# Shaping an antibody against a DUF7683 protein

The target is a DUF7683 domain-containing protein from Mycobacteriaceae, possibly a single domain of it. Its binding site consists mostly of strands and loops, where acidic side chains lie among hydrophobic ones.

Target sequence: MLSWWLQGFDRTTERLVQETHLPRLTVAAIRAILNVDDDIPVEPFDFDIPNLDAVRALAAYADEPAAIDETLIYQLGCYEAS

Starting antibody Fv: VH: QVQLQESGPGLVKPSETLSLTCTVSGGSITDVRYWWGWIRQPPGKGLEWIGSIYYSGSTSYNPSLKSRVTISVDTSKNQFSLKMNSMTAADTAVYYCARERRRESASLRRIVSARLEYWGQGTLVTVSS VL: QSALTQPPSVSGAPGQRVAISCTGSSANIGAGNNVHWYQQLPRTAPKLLIYGNSNRPSGVPDRFSGSQSGTSASLVITGLQPEDEADYFCQSYDNSLNAAVFGTGTKVTVL

Co-folded model of the target and the binder:
């Protein structure tokens, strides 16, 4: 089963340090928030998220309020659910 | 775990067309998260990316090879294939297939990474008359 | 096609540290594009060793580490082991070619 994850990376080490499941996120919401054209598939890419407003918009699709760490760099990716 | 296996002829005559197939097992070629790539390595030399395909049929090719290369997918057999025209001795190499994950910058709107996660064992193709 | 440049060989005794450089350009590593590293043991397929500059896949020992700065990247092996004797390739994405590009390869010899 496929699932969407908000992933936070340390700016200095570039290591993954935070993951948040986004079970309610839809492809339509991704396209609107990240401004992805309709002819580009979203699932095969990890997306760099361009700003904190976009991070917050995506985080609203988590089941519980996610803590946004403004010191991290965020990506959105589609992965297999555990 | 996904596994990849190359198959095809080990010997090709000059000017003829190479046809190779990669069979995917332990996973599905229609998995929407992945691209599927071909890479080659001349004996004793480095690696060269040939091209990649998404299961919908979208392709991405190395511009140095694009004029002679076609990559295709057969979802019913869980396979993807490489066709390379006009083979010469310079095309003698081990050919690998691999599962590929891409990264895109939303702000720059371009691909910024393509990593090759799992590789087949490779198949040697010799071009000789 | 342009390759990323690596030294042809490096060597070290068991337990020592070796470093492998990977030099690119403003069209690839210098554009902020990720660097991946592959290990190729003798007569085997390459295996992903480091991805996204510094991340290790499951099963890769922590004695392998990667970094990136400017137009270059580096793979460091600490505590060198005999089984680390292999060829190592860096890889990035080139914006001008719109293609994956590999480094020239480095043979690591364990003395």
């Amino acid at each position: 089963m496929l699932s969407w994850w908000l992933q936070g990376f340390d700016r200095t080490t570039e290591r993954l340090v935070q993951e948040t499941h986004l079970p309610r996120l839809t492809v339509a919401a991704i396209r609107a928030i990240l401004n992805v054209d309709d002819d580009i598939p979203v699932e095969p890419f990890d997306f760099d998220i361009p700003n904190l407003d976009a991070v917050r918009a995506l985080a609203a699709y988590a089941d519980e309020p996610a803590a946004i760490d403004e010191t991290l760099i965020y990506q959105l990716g589609c992965y297999e659910a555990s | 775990q996904v596994q990849l296996q190359e198959s095809g002829p080990g010997l090709v005559k000059p000017s003829e067309t190479l046809s190779l197939t990669c069979t995917v097992s332990g996973g599905s070629i229609t998995d929407v998260r992945y691209w599927w790539g071909w890479i080659r390595q001349p004996p004793g030399k480095g690696l060269e990316w040939i091209g990649s395909i998404y299961y919908s049929g979208s392709t991405s090719y190395n511009p140095s090879l694009k004029s002679r290369v076609t990559i295709s997918v057969d979802t019913s057999k869980n396979q993807f294939s490489l066709k390379m025209n006009s083979m010469t001795a310079a095309d003698t190499a081990v050919y690998y297939c691999a599962r590929e994950r891409r990264r895109e910058s939303a702000s720059l709107r371009r691909i910024v990474s393509a990593r090759l996660e799992y590789w087949g064992q490779g198949t040697l193709v010799t071009v000789s008359s | 096609q342009s390759a990323l440049t690596q030294p042809p060989s490096v060597s070290g005794a068991p337990g020592q540290r070796v470093a492998i450089s990977c030099t690119g350009s403003s069209a690839n590593i210098g554009a902020g594009n990720n660097v991946h590293w592959y290990q190729q043991l003798p007569r085997t397929a390459p295996k992903l060793l480091i991805y996204g500059n510094s991340n290790r896949p499951s099963g890769v020992p922590d004695r392998f580490s990667g970094s990136q700065s400017g137009t270059s990247a580096s793979l460091v092996i600490t505590g060198l082991q005999p089984e680390d004797e292999a060829d190592y390739f860096c890889q990035s994405y080139d914006n001008s070619l719109n293609a994956a590009v590999f480094g020239t390869g480095t043979k690591v010899t364990v003395l």

Antibody residues carry H: for the heavy chain or L: for the light chain, with sequential numbering along each, and residues without a prefix belong to the target. Every structure and outcome here is computed, and none is measured. Each step mutates the running best, which at first is the starting design.

## CDR-H1 and the surface beneath it

Step 1 makes H:D31E, lengthening an aspartate that only grazes Leu2. Against the target, the variant is predicted to perform worse than the running best. It yields no reliable bound structure, so contacts cannot explain the cost of the extra methylene.

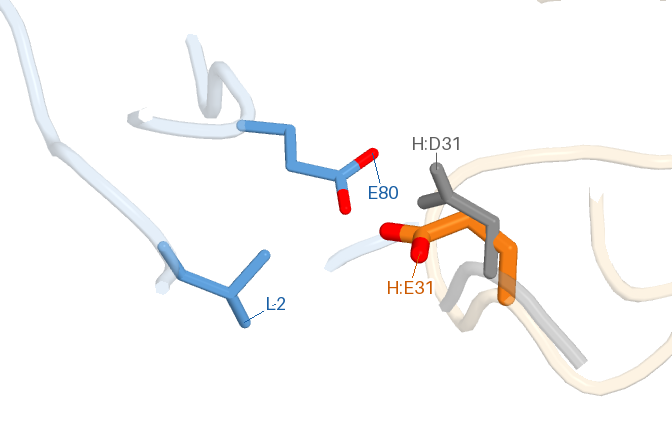
H:D31E near Leu2 and Glu80, with the old side chain gray, the new one orange and target residues blue. These views use one predicted model apiece and draw its polar contacts as dashes; the discussion ignores those that don't recur across predictions.

Step 2, H:R33I, replaces an arginine that lies against Leu2, Cys78, Tyr79 and Glu80. Checked in silico, it looks like a downgrade. Again the binding geometry is uncertain, though a short, beta-branched side chain may be a poor substitute for arginine's long, flexible one.

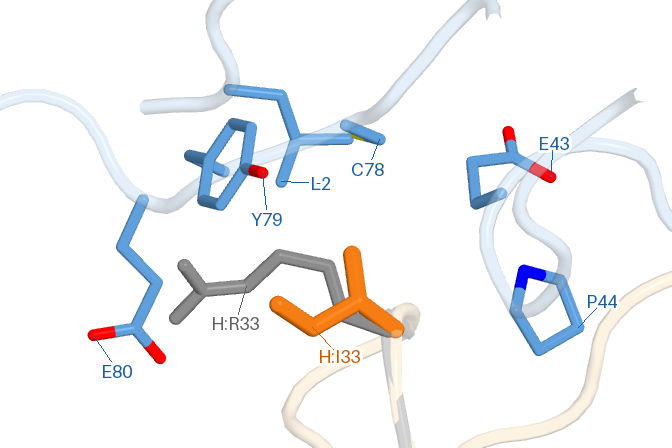
H:R33I among Leu2, Glu43, Cys78, Tyr79 and Glu80.

Step 3, H:W35F, changes a tryptophan that just brushes Pro44 and Phe45. Predicted affinity stands far above that of the running best, and the mutation is carried forward. H:Phe35 rests against both residues, and H:Arg102 gains a backbone hydrogen bond with Pro44. The smaller ring probably fits this hydrophobic patch more closely than the bulky indole does.

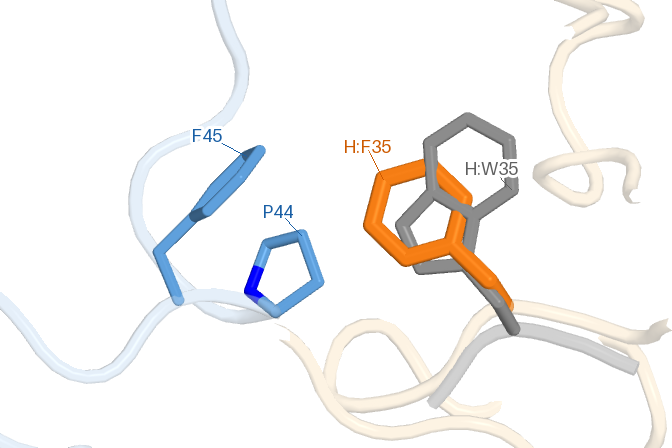
H:W35F beside Pro44 and Phe45.

Step 4 is H:V32S/H:R33L. The valine contacts Glu43, while the arginine covers Leu2 and Cys78 through Glu80, now with a salt bridge to Glu80. The variant is predicted to perform on par with the running best and is not kept. H:Ser32 still meets Glu43, and H:Leu33 loses the salt bridge but retains the arginine's neighbours and adds Glu43. Nonpolar packing may offset the lost charge pair, although the two mutations cannot be judged separately.

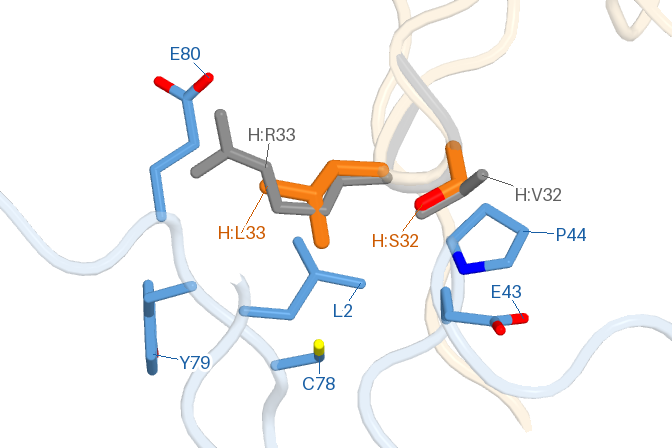
H:V32S/H:R33L with Leu2, Glu43 and Cys78 through Glu80.

Step 5, H:R33K, puts another positive residue in place of the arginine that touches Leu2, Cys78 and Tyr79 and pairs with Glu80. In silico, this looks like a downgrade. Lysine retains only Cys78 and Tyr79. In CDR-H3, H:Arg101 also loses its Pro44 contact and its hydrogen bonds to the Glu43 and Phe45 backbone. Charge alone seems insufficient, and the effect appears to spread between loops.

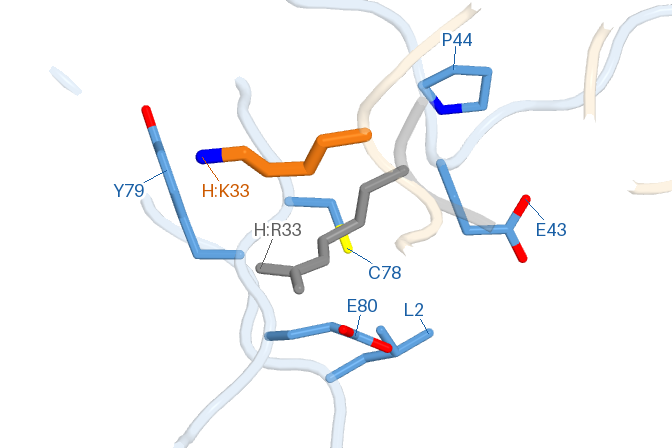
H:R33K near Leu2, Pro44, Cys78, Tyr79 and Glu80.

## Loops around the target's Phe45 strand

Step 6, H:S105G, removes the side chain of a CDR-H3 serine in marginal contact with Asp48. Computed affinity falls below that of the running best. Glycine makes similarly faint contact, but neighbouring H:Ala106 no longer meets Leu34. Added backbone freedom may loosen this part of the loop.

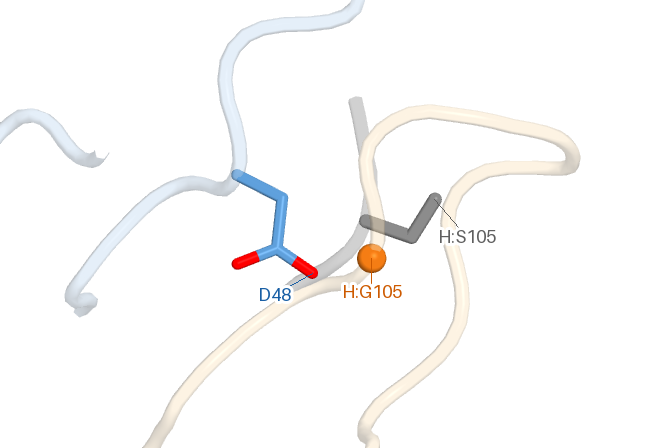
H:S105G beside Asp48.

Step 7, H:V32Y, places an aromatic ring where valine leans on Glu43. Against the target, the variant is predicted to perform far worse than the running best. Tyrosine keeps Glu43 and also reaches Leu2, so the contacts do not explain the loss. Its large, rigid ring may be hard to accommodate.

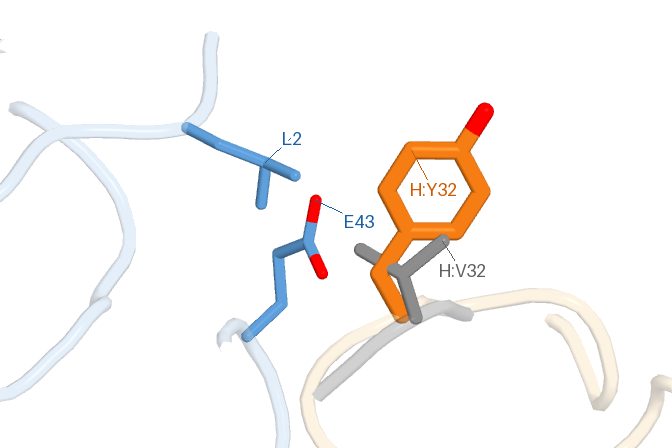
H:V32Y with Leu2 and Glu43.

Step 8 is H:R33M/L:N55Y. The arginine spans Leu2 and Cys78 through Glu80, its salt-bridge partner, and the CDR-L2 asparagine hydrogen-bonds to the Glu14 backbone. Checked in silico, the pair looks like a downgrade. Methionine preserves the packing without the salt bridge, tyrosine keeps the Glu14 bond and adds Phe9, and H:Arg101 gains a hydrogen bond to the Pro44 backbone. These additions apparently do not compensate for some cost, which could come from either mutation.

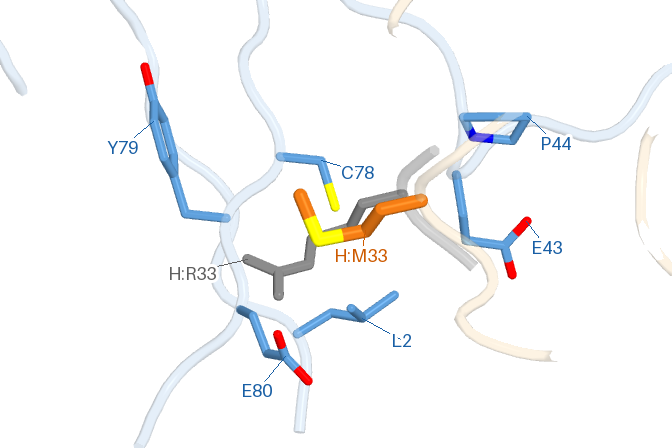
H:R33M among Leu2, Cys78, Tyr79 and Glu80.

## The hydrophobic patch from Ile40 to Phe47

Step 9, H:E104Y, changes a CDR-H3 glutamate that lies on Phe45 and Phe47 while its backbone hydrogen-bonds to those of Asp46 and Asp48. Predicted affinity stands above that of the running best, so the mutation joins H:W35F. Tyrosine preserves these interactions and reaches Ile40. Nearby, H:Arg103 gains packing against Asp48, while H:Arg102 loses its backbone bond with Pro44. A ring likely suits this nonpolar surface better than a carboxylate, especially with target aspartates close by.

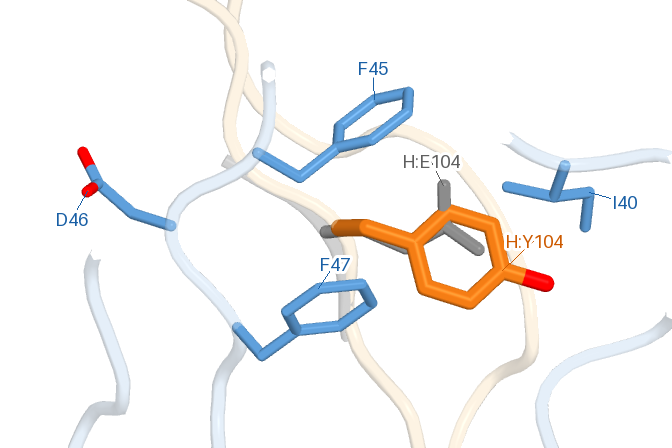
H:E104Y with Ile40, Phe45, Asp46 and Phe47.

Step 10 makes H:R101K. This arginine hydrogen-bonds to the Glu43 and Phe45 backbone, lies along Pro44 and Phe45, and forms a salt bridge with Asp46. The modelled variant performs worse than the running best. In place of that network, lysine offers just a hydrogen bond to the Pro44 backbone. Its amine probably cannot bridge several partners as the broad, flat guanidinium group does.

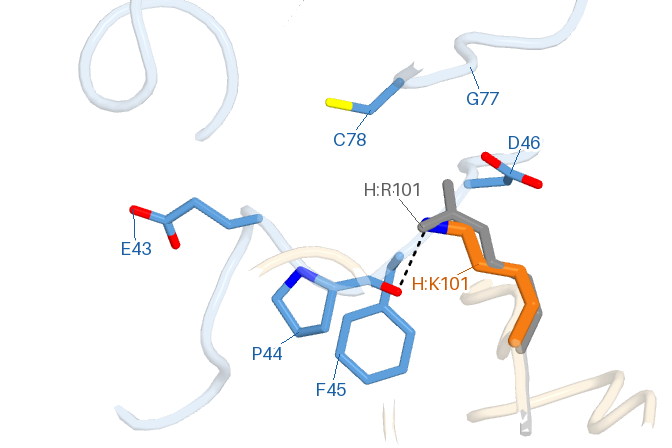
H:R101K near Glu43 through Asp46, Gly77 and Cys78.

Step 11, H:F35N, exchanges the CDR-H1 ring on Pro44 and Phe45 for a small amide. In silico, it looks like a downgrade. Asparagine makes no lasting target contact, and H:Arg101 loses touch with Pro44. Together with step 3, this suggests that the position needs both nonpolar character and a suitable size.

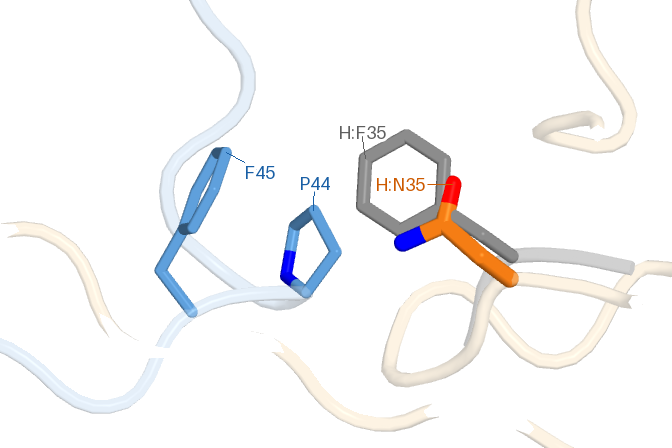
H:F35N beside Pro44 and Phe45.

Step 12 is H:V32M/H:Y104F. The valine touches Glu43, and the tyrosine covers Ile40, Phe45 and Phe47. Computed affinity stands above that of the running best, and both mutations are carried forward. Methionine adds Leu2 to the Glu43 contact, while phenylalanine keeps the tyrosine's packing and backbone bonds. A flexible methionine may reach Leu2 more comfortably than H:Tyr32 does, and the hydroxyl of H:Tyr104 seems dispensable, but neither change can take the credit alone.

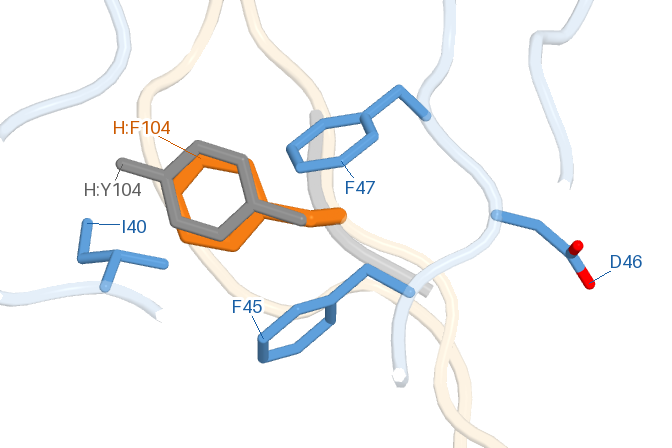
H:Y104F with Ile40, Phe45, Asp46 and Phe47.

## Where CDR-H1 meets CDR-H3

Step 13, H:D31E/H:M32V, changes an aspartate that now has no stable target contact and the methionine on Leu2 and Glu43. Against the target, the variant is predicted to perform worse than the running best. H:Glu31 grazes Glu80, and H:Val32 touches Leu2 and Glu80, hydrogen-bonding to the latter through its own backbone. Meanwhile H:Arg33 loses Leu2, and H:Arg101 loses its Glu43 bond and Pro44 contact. CDR-H1 may have shifted toward Glu80 at the expense of these interactions, through either mutation or both.

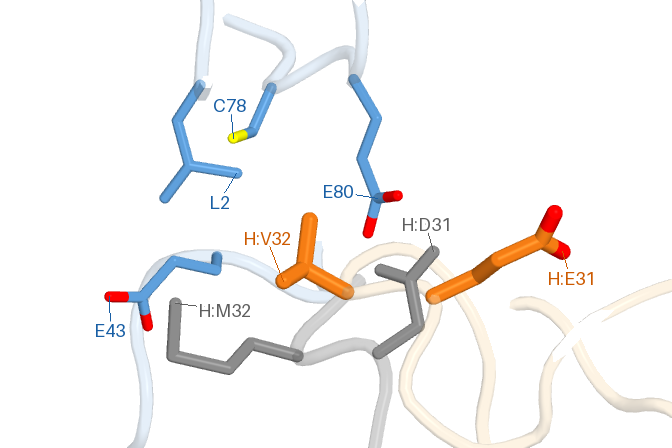
H:D31E/H:M32V near Leu2, Glu43, Cys78 and Glu80.

Step 14 is H:R33K/H:R102S. H:Arg33 now rests on Leu2, Cys78 and Tyr79, while H:Arg102 touches Phe45 and pairs backbone to backbone with Asp46. Checked in silico, this looks like a large downgrade. Serine preserves the contacts at its position, but lysine loses Leu2, and H:Arg101 gives up the same interactions as in step 5. The resemblance points toward the lysine, though this pair cannot establish that.

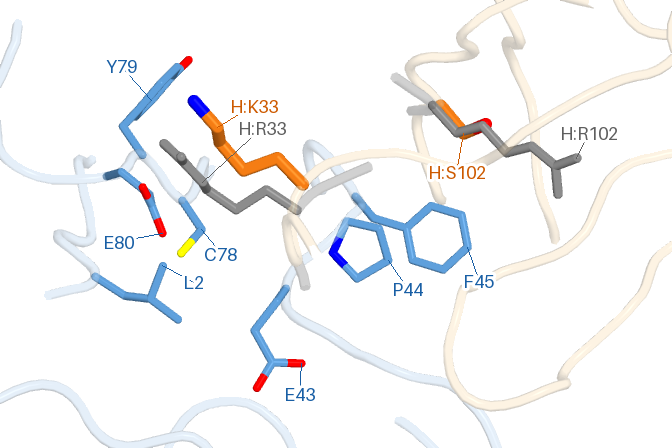
H:R33K/H:R102S with Leu2, Pro44, Phe45, Cys78 and Tyr79.

Step 15, H:R33Q, brings a neutral amide to the arginine's place on Leu2, Cys78 and Tyr79. Expected affinity stands below that of the running best. Glutamine trades Tyr79 for Glu80, where it also hydrogen-bonds to the backbone, and L:Ser54 gains a bond to the Glu14 backbone. Losing Tyr79 may matter, but other unfavorable variants keep that contact, so it is at most a partial explanation.

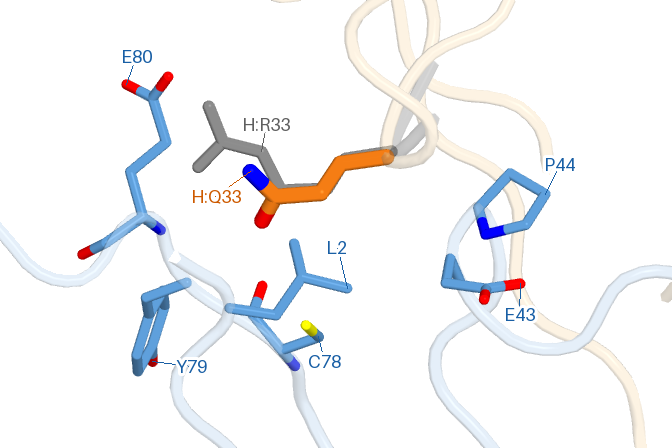
H:R33Q among Leu2, Cys78, Tyr79 and Glu80.

Step 16 applies H:R33K alone, again replacing the arginine on Leu2, Cys78 and Tyr79. The modelled variant performs far worse than the running best. Lysine keeps those neighbours and adds Glu80, H:Arg101 gains a bond to the Cys78 backbone, and H:Arg103 reaches Gln75. Yet H:Arg101 again loses Pro44 and its bonds to the Glu43 and Phe45 backbone. That loss accompanies every H:Lys33 variant, making it the likeliest cause.

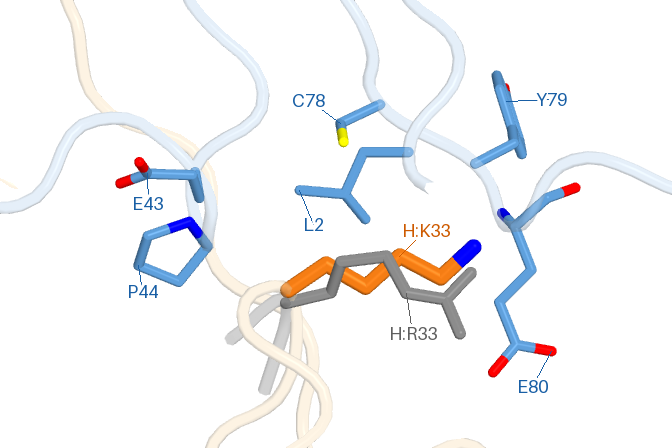
H:R33K with Leu2, Glu43, Pro44 and Cys78 through Glu80.

Step 17 applies H:R102S alone, shortening the residue that touches Phe45 and pairs with the Asp46 backbone. Predicted affinity stands about level with that of the running best, which stays unchanged. Serine maintains both interactions, suggesting that this position works mainly through its backbone. Together with step 16, this assigns the loss in step 14 chiefly to H:R33K.

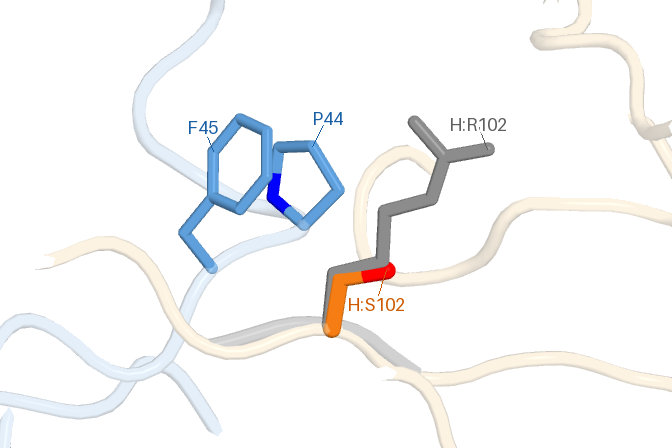
H:R102S beside Pro44 and Phe45.

## The interface as a whole

The overall best design comes from step 12. It carries H:V32M/H:W35F/H:E104F relative to the start and is predicted to bind far better, with a confidently modelled interface.

Its sequence: VH: QVQLQESGPGLVKPSETLSLTCTVSGGSITDMRYFWGWIRQPPGKGLEWIGSIYYSGSTSYNPSLKSRVTISVDTSKNQFSLKMNSMTAADTAVYYCARERRRFSASLRRIVSARLEYWGQGTLVTVSS VL: QSALTQPPSVSGAPGQRVAISCTGSSANIGAGNNVHWYQQLPRTAPKLLIYGNSNRPSGVPDRFSGSQSGTSASLVITGLQPEDEADYFCQSYDNSLNAAVFGTGTKVTVL

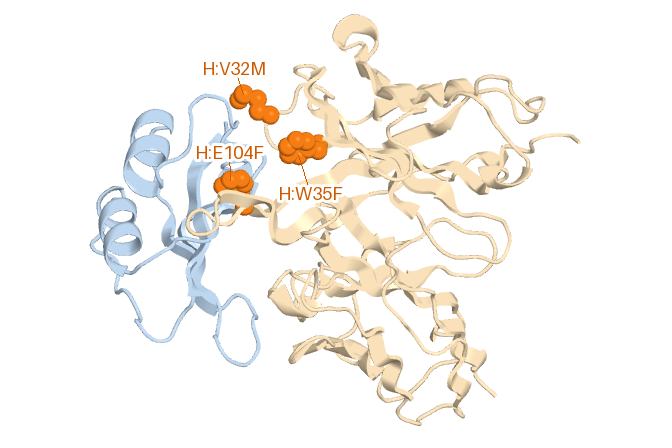
The whole complex, with the target pale blue, the antibody pale orange and the side chains of H:V32M/H:W35F/H:E104F as orange spheres.

The predictions favor a binder whose CDR-H3 runs along the Phe45 to Asp48 strand, pairing with its backbone through H:Arg102, H:Phe104 and H:Ala106. They also favor aromatic cover for the adjoining hydrophobic surface, with H:Phe35 on Pro44 and Phe45, and H:Phe104 or H:Tyr104 on Ile40, Phe45 and Phe47.

Arginine is preferred at H:101, where it links the target backbone with Asp46. No tested replacement improves on H:Arg33, and only leucine, paired with H:Ser32, draws level. Methionine suits H:32, at least alongside H:Phe104, and H:102 tolerates serine. Salt bridges from H:Arg103 to Asp48, H:Arg109 to Asp37 and H:Arg115 to Asp46 surround this core, as do CDR-L2 hydrogen bonds around Glu14, though no step isolates their value.

The predictions argue against lysine at H:33 or H:101, tyrosine at H:32, tryptophan or asparagine at H:35, glutamate at H:31 or H:104, and glycine at H:105. They favor well-fitted rings and an intact H:Arg101 network over simply conserving charge or touching more of the target.